Client: A tryptophan, the only one in this sequence from Escherichia coli protein TraB, sits on a strand in the site of interest. The target is: MNKVQIGAPRTSASPGVIMKPEGSVKIAVMNGSRQVDQVVNGEWLTMKVLPEAGLPKGIHQLSDAKDASKNVHPHKHVGQVLHDDGRNVYQFSEGGIVKHSRGIFEKPPVVGKNYEIAYSRGQGKVIGEVSQEQAAKAEQKRSRSI

The starting antibody Fv is: VH: QVQLQESGPGLVKPSETLSLTCTVSGFSVSDYSWHWVRQAPGKGLEWLGVSLARGNKNYNTPFTSRLTISVDTSKNQFSLKLSSVTAADTAVYYCARMKDNPLDHWGQGTLVTVSS VL: EIVLTQSPDFQSVTPKEKVTITCRASQSVEGSVHWYQQKPDQSPKLLIKHASTLESGIPSRFSGSGSGTDFTLTINSLEAEDAATYYCQQSEWFPYTFGQGTKLEIK

How should I read the comparisons?

Consultant: Structures and binding changes alike come from computational prediction, with no laboratory measurement. Each variant is compared with the baseline, the best design so far. Numbering runs sequentially along each chain rather than by an antibody scheme. Antibody residues are marked heavy or light, and all others belong to the target.

Client: What does heavy K57T do in CDR-H2?

Consultant: It brings a large predicted gain and becomes the baseline. The starting antibody has no reliable placement, whereas this one docks with the threonine grazing target G7 and A8. Shedding a long, charged side chain may suit that loop, though such faint contact hardly explains the size of the effect.

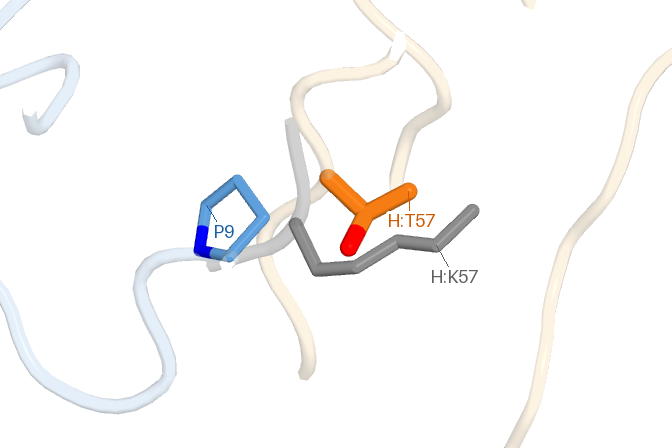
Heavy K57T near target P9, with the old side chain gray, the new one orange and the target blue. Throughout, dashed lines are the polar contacts of just the one model drawn; the description keeps to bonds found in a majority of the models.

Client: And heavy L52S/A53Y, in the same loop?

Consultant: Predicted binding is essentially unchanged, so the baseline stays. Heavy L52 lies against target T46 and V49, and heavy A53 against M30 and N31. In the variant, the antibody moves and both new residues hydrogen-bond to N31, the tyrosine through its backbone. The new polar contacts may offset the lost packing.

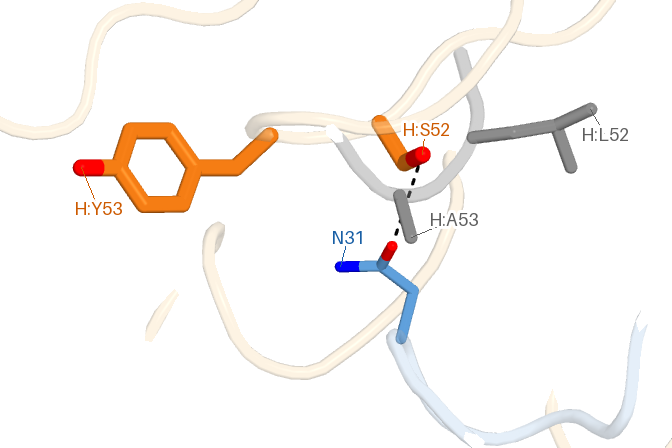
Heavy L52S/A53Y beside target N31, with the old binder laid onto the new pose.

Client: What about light F94M in CDR-L3?

Consultant: That is expected to reduce affinity sharply, and it is dropped. The phenylalanine rests against target Q5 and V49, while methionine leaves the docking uncertain. A flexible chain probably cannot replace the ring's broad, rigid surface.

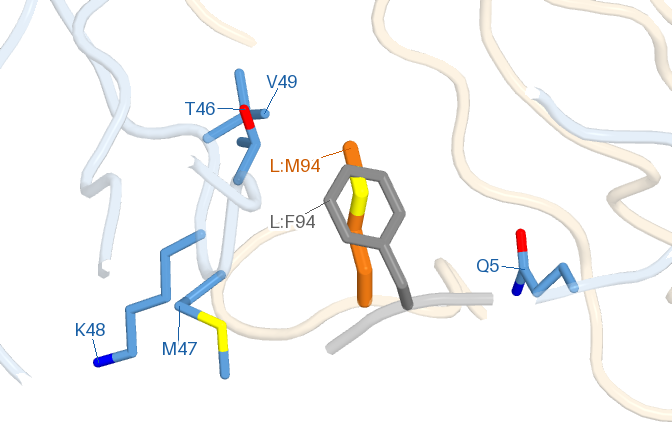
Light F94M with target Q5, M47 and V49.

Client: How does heavy M98L fare in CDR-H3?

Consultant: It gives a large predicted loss, so methionine stays. Heavy M98 meets target V49, and with leucine no dependable complex emerges. Both are hydrophobic, which suggests that shape matters: an unbranched chain may fit where a forked one cannot.

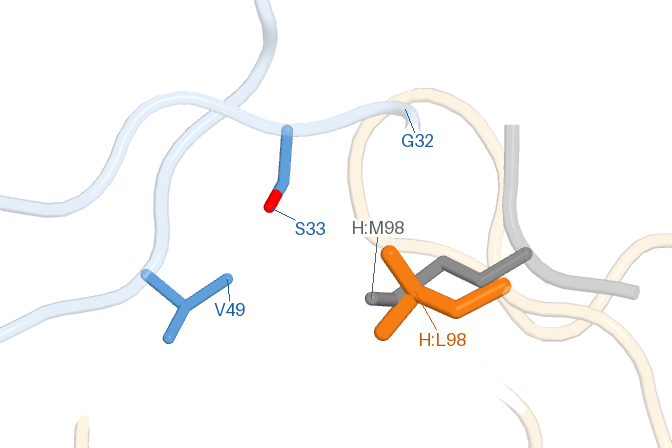
Heavy M98L with target G32, S33 and V49.

Client: Does light H50M in CDR-L2 change anything?

Consultant: The prediction is level, and histidine is retained. Either side chain leans on target P51, so that contact apparently needs no ring. Elsewhere, new contacts with target A8, T11 and S14 accompany lost packing along K48 to L50.

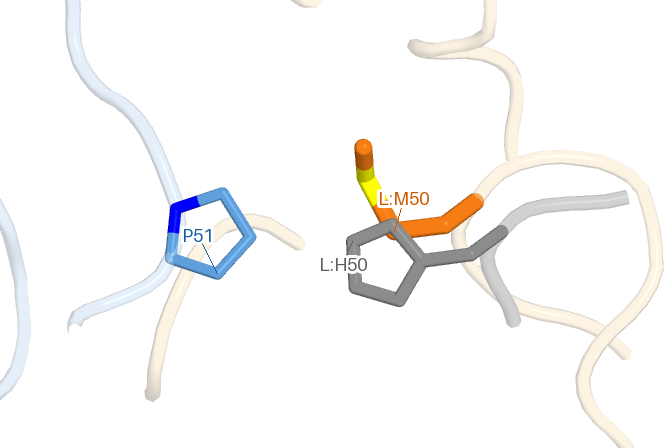
Light H50M beside target P51.

Client: What follows from heavy N101F in CDR-H3?

Consultant: It is expected to hurt badly and is set aside. The asparagine hydrogen-bonds to the backbone of target V49 and touches L50. With phenylalanine the antibody cannot be placed convincingly, perhaps because the ring is too bulky beside this strand.

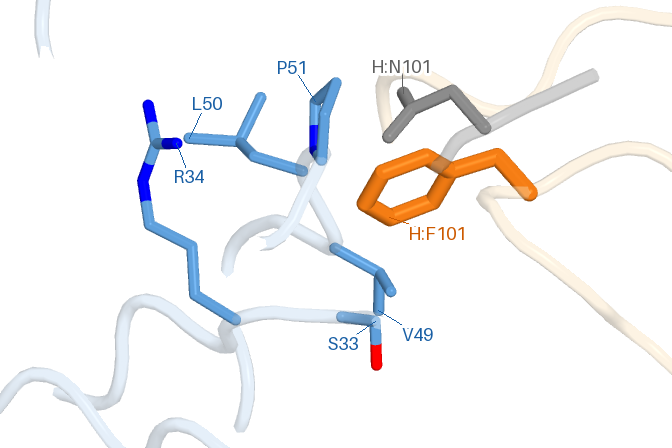
Heavy N101F with target S33, V49, L50 and P51.

Client: Back in CDR-H2, what about heavy T57M?

Consultant: There is no appreciable predicted change, so threonine remains. Methionine skims target I6 and R10 as well as G7 and A8. The antibody repositions, gaining hydrogen bonds to R10 but losing the contact between heavy M98 and target V49, possibly an even trade.

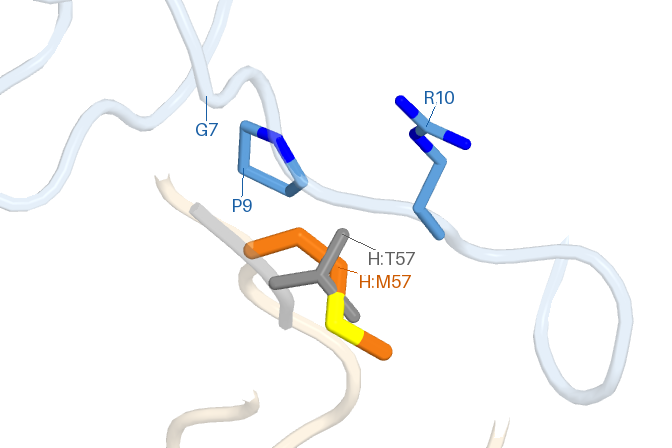
Heavy T57M with target G7, P9 and R10.

Client: And heavy T57I?

Consultant: A large predicted loss rules it out. Threonine's light touch on target G7 and A8 gives way to an unsettled complex. Losing the hydroxyl is not a sufficient reason, since methionine lacks one too, and the contacts leave this unexplained.

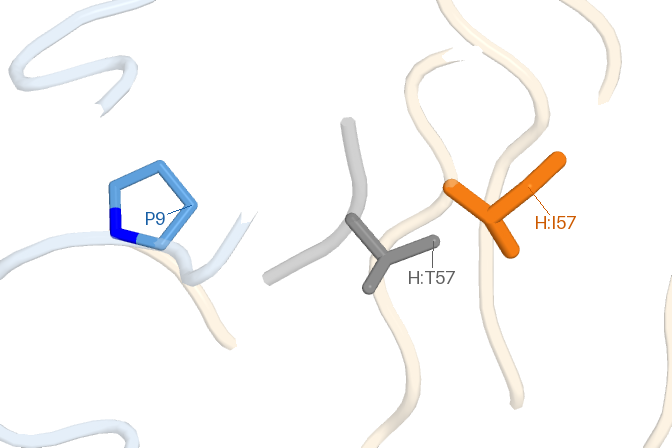
Heavy T57I near target P9.

Client: How does heavy T57Y compare?

Consultant: Expected affinity is about the same, and the baseline keeps threonine. Tyrosine brushes target P9 through S12 in an altered pose, where packing is gained on P9 and P51 and lost on L50 and I59. Size alone evidently does not decide what this position accepts.

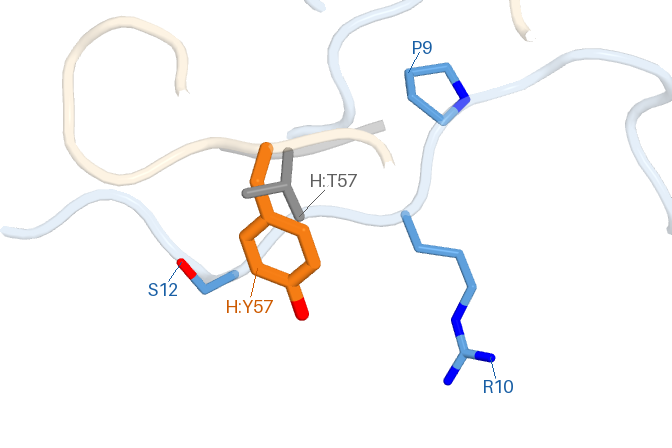
Heavy T57Y with target P9, R10 and S12.

Client: What happens with heavy D100M in CDR-H3?

Consultant: It is expected to reduce affinity greatly, so aspartate stays. Heavy D100 makes a backbone-to-backbone hydrogen bond with target G32, lies against P51 and hydrogen-bonds to the backbone of E52. Methionine removes a negative charge close to E52, yet yields no trustworthy pose. The aspartate's hydrogen bonding seems to outweigh any repulsion.

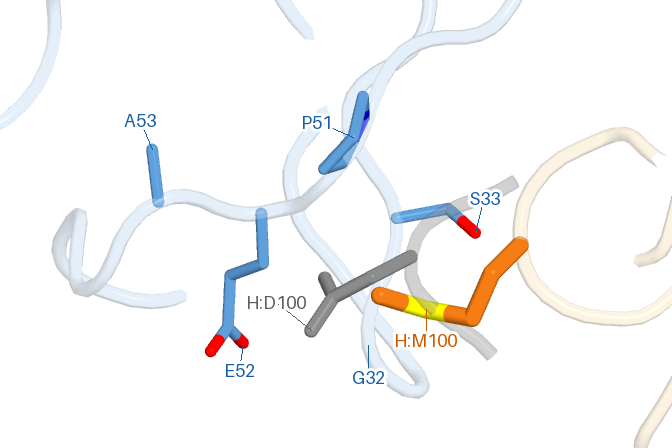
Heavy D100M with target G32, P51 and E52.

Client: What about heavy R54E/G55Y in CDR-H2?

Consultant: The pair is expected to enhance affinity and joins the baseline. Arginine hydrogen-bonds to the backbone of target P15 and lies across V17, M30 and I59. Glutamate keeps M30 and I59, engages S14 and forms a salt bridge with K26, despite sitting near the acidic D37. Heavy Y55 only grazes T11, where glycine has no steady contact. The salt bridge is a plausible cause, but the substitutions come together, so neither can take sole credit.

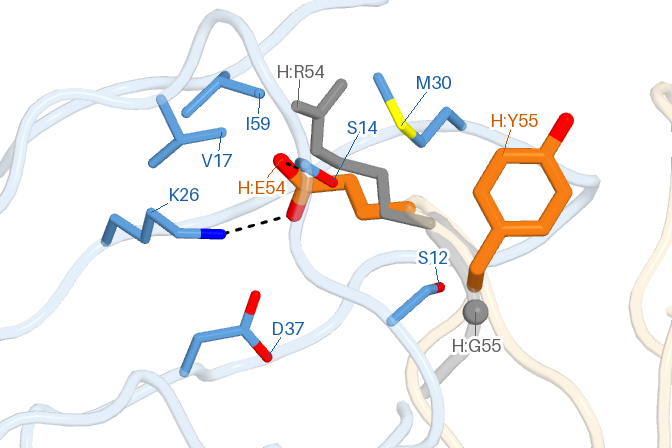
Heavy R54E/G55Y with target S14, K26, M30, D37 and I59.

Client: And heavy E54N/light W93D, spanning CDR-H2 and CDR-L3?

Consultant: Together they produce a large predicted loss, and neither is kept. Light D93 forms a salt bridge with target K48, which the tryptophan hardly reaches. However, the antibody shifts, and heavy N54 has no bridge to K26 and only faint contact with M30 and I59. The new charge pair apparently cannot compensate, though this variant cannot apportion the blame.

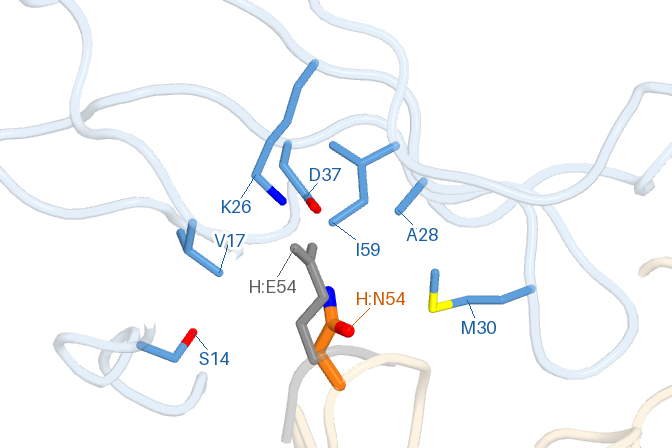
Heavy E54N from the paired substitution, with target K26, M30 and I59.

Client: What does heavy N58I do in CDR-H2?

Consultant: It is expected to hurt considerably and is discarded. Asparagine sits at the edge of contact with target G7 and T46. Isoleucine settles against P9, but the binding geometry changes, taking heavy L52 off T46 and heavy A53 off M30 and N31. The new loop contact may come at the cost of more useful packing.

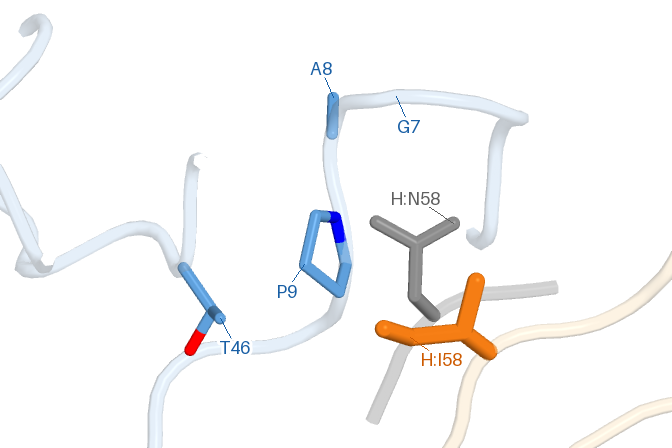
Heavy N58I with target G7, A8, P9 and T46.

Client: And heavy N58Y?

Consultant: That is a predicted loss too, though a smaller one, so asparagine stays. Tyrosine presses against target A8, L45 and T46 and hydrogen-bonds to the T46 backbone. Those contacts look favorable and do not account for the result, a reminder that more contact need not mean a better design.

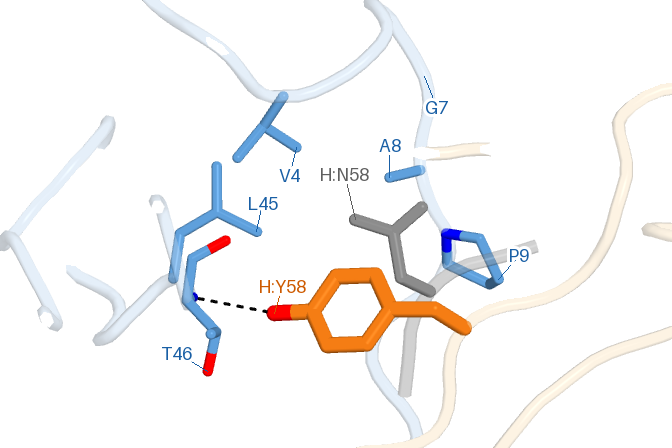
Heavy N58Y with target A8, L45 and T46.

Client: What does heavy E54N do by itself?

Consultant: The predicted loss is large, and glutamate is retained. In place of a complex with the K26 salt bridge and packing on target S14, M30 and I59, there is no reliable docking. This substitution could therefore explain the paired variant's loss, leaving the effect of light W93D unknown. Asparagine is neutral and shorter than glutamate or arginine, so both charge and reach may matter.

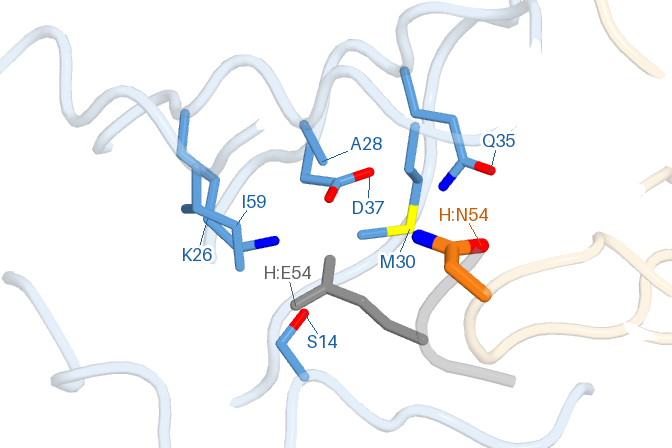
Heavy E54N with target S14, K26, M30 and I59.

Client: How about heavy Y59R in CDR-H2?

Consultant: It is expected to reduce affinity markedly, leaving the baseline as it is. Tyrosine rests on target A8, whereas arginine finds no lasting partner. The antibody moves, and heavy S33 loses its backbone hydrogen bond with N31 while heavy L52 leaves V49. The ring may help hold the surrounding interface in register.

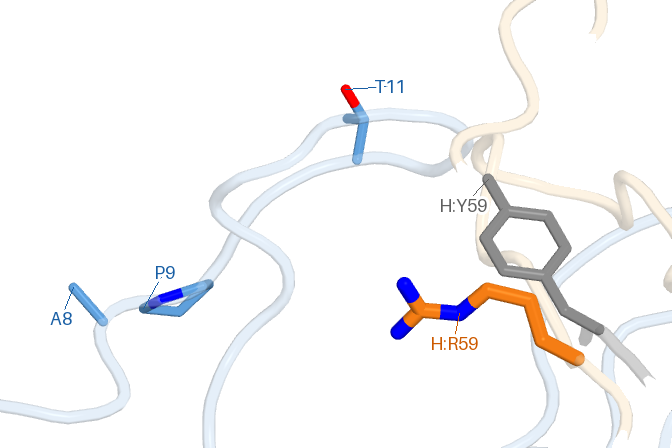
Heavy Y59R with target A8, P9 and T11.

Client: And heavy N101T in CDR-H3?

Consultant: This is expected to help, and it is carried forward. Asparagine's hydrogen bond to the target V49 backbone is replaced by threonine packing against V49 and L50. As the pose adjusts, heavy D100 gains a backbone hydrogen bond to target S33 and heavy E54 leaves I59. Given the phenylalanine result, a compact side chain with some nonpolar surface seems to suit this spot.

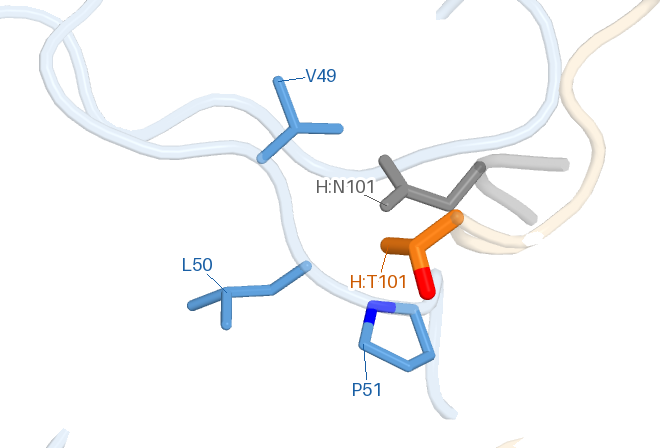
Heavy N101T with target V49, L50 and P51.

Client: Which design ranks highest overall?

Consultant: The one carrying heavy R54E/G55Y/K57T/N101T, a large predicted gain over the start with a confidently modelled interface. Its sequence is: VH: QVQLQESGPGLVKPSETLSLTCTVSGFSVSDYSWHWVRQAPGKGLEWLGVSLAEYNTNYNTPFTSRLTISVDTSKNQFSLKLSSVTAADTAVYYCARMKDTPLDHWGQGTLVTVSS VL: EIVLTQSPDFQSVTPKEKVTITCRASQSVEGSVHWYQQKPDQSPKLLIKHASTLESGIPSRFSGSGSGTDFTLTINSLEAEDAATYYCQQSEWFPYTFGQGTKLEIK

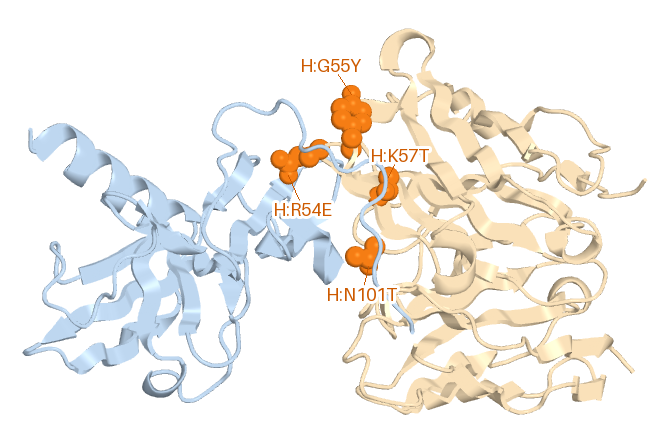
The whole final complex, with the target pale blue, the binder pale orange and the side chains that differ from the start as orange spheres.

Client: So what does this target want from a binder?

Consultant: The predictions favor closely fitted packing around target V49, supplied by leucine at heavy 52, unbranched methionine at heavy 98, compact threonine at heavy 101 and an aromatic ring at light 94. Beside that cluster, target N31 and G32 are held by backbone hydrogen bonds from heavy D31, Y32, S33 and D100, so loop geometry probably matters there.

They also favor acidic side chains at heavy 54, where glutamate reaches target K26, and heavy 100, where aspartate bonds to the E52 backbone. Light E92 pairs with target K48, although no variant tests it. Along the target's N-terminal loop, the preferred set is tyrosine at heavy 59, asparagine at heavy 58 and threonine at heavy 57, which hydrogen-bonds to the G7 backbone in the final model. Methionine and tyrosine are also tolerated at heavy 57.

The predictions argue against lysine or isoleucine at heavy 57, isoleucine or tyrosine at heavy 58, arginine at heavy 59 and a bulky ring at heavy 101. They likewise disfavor giving up the acids through heavy E54N or heavy D100M, and even mild-looking hydrophobic swaps beside target V49, such as heavy M98L and light F94M.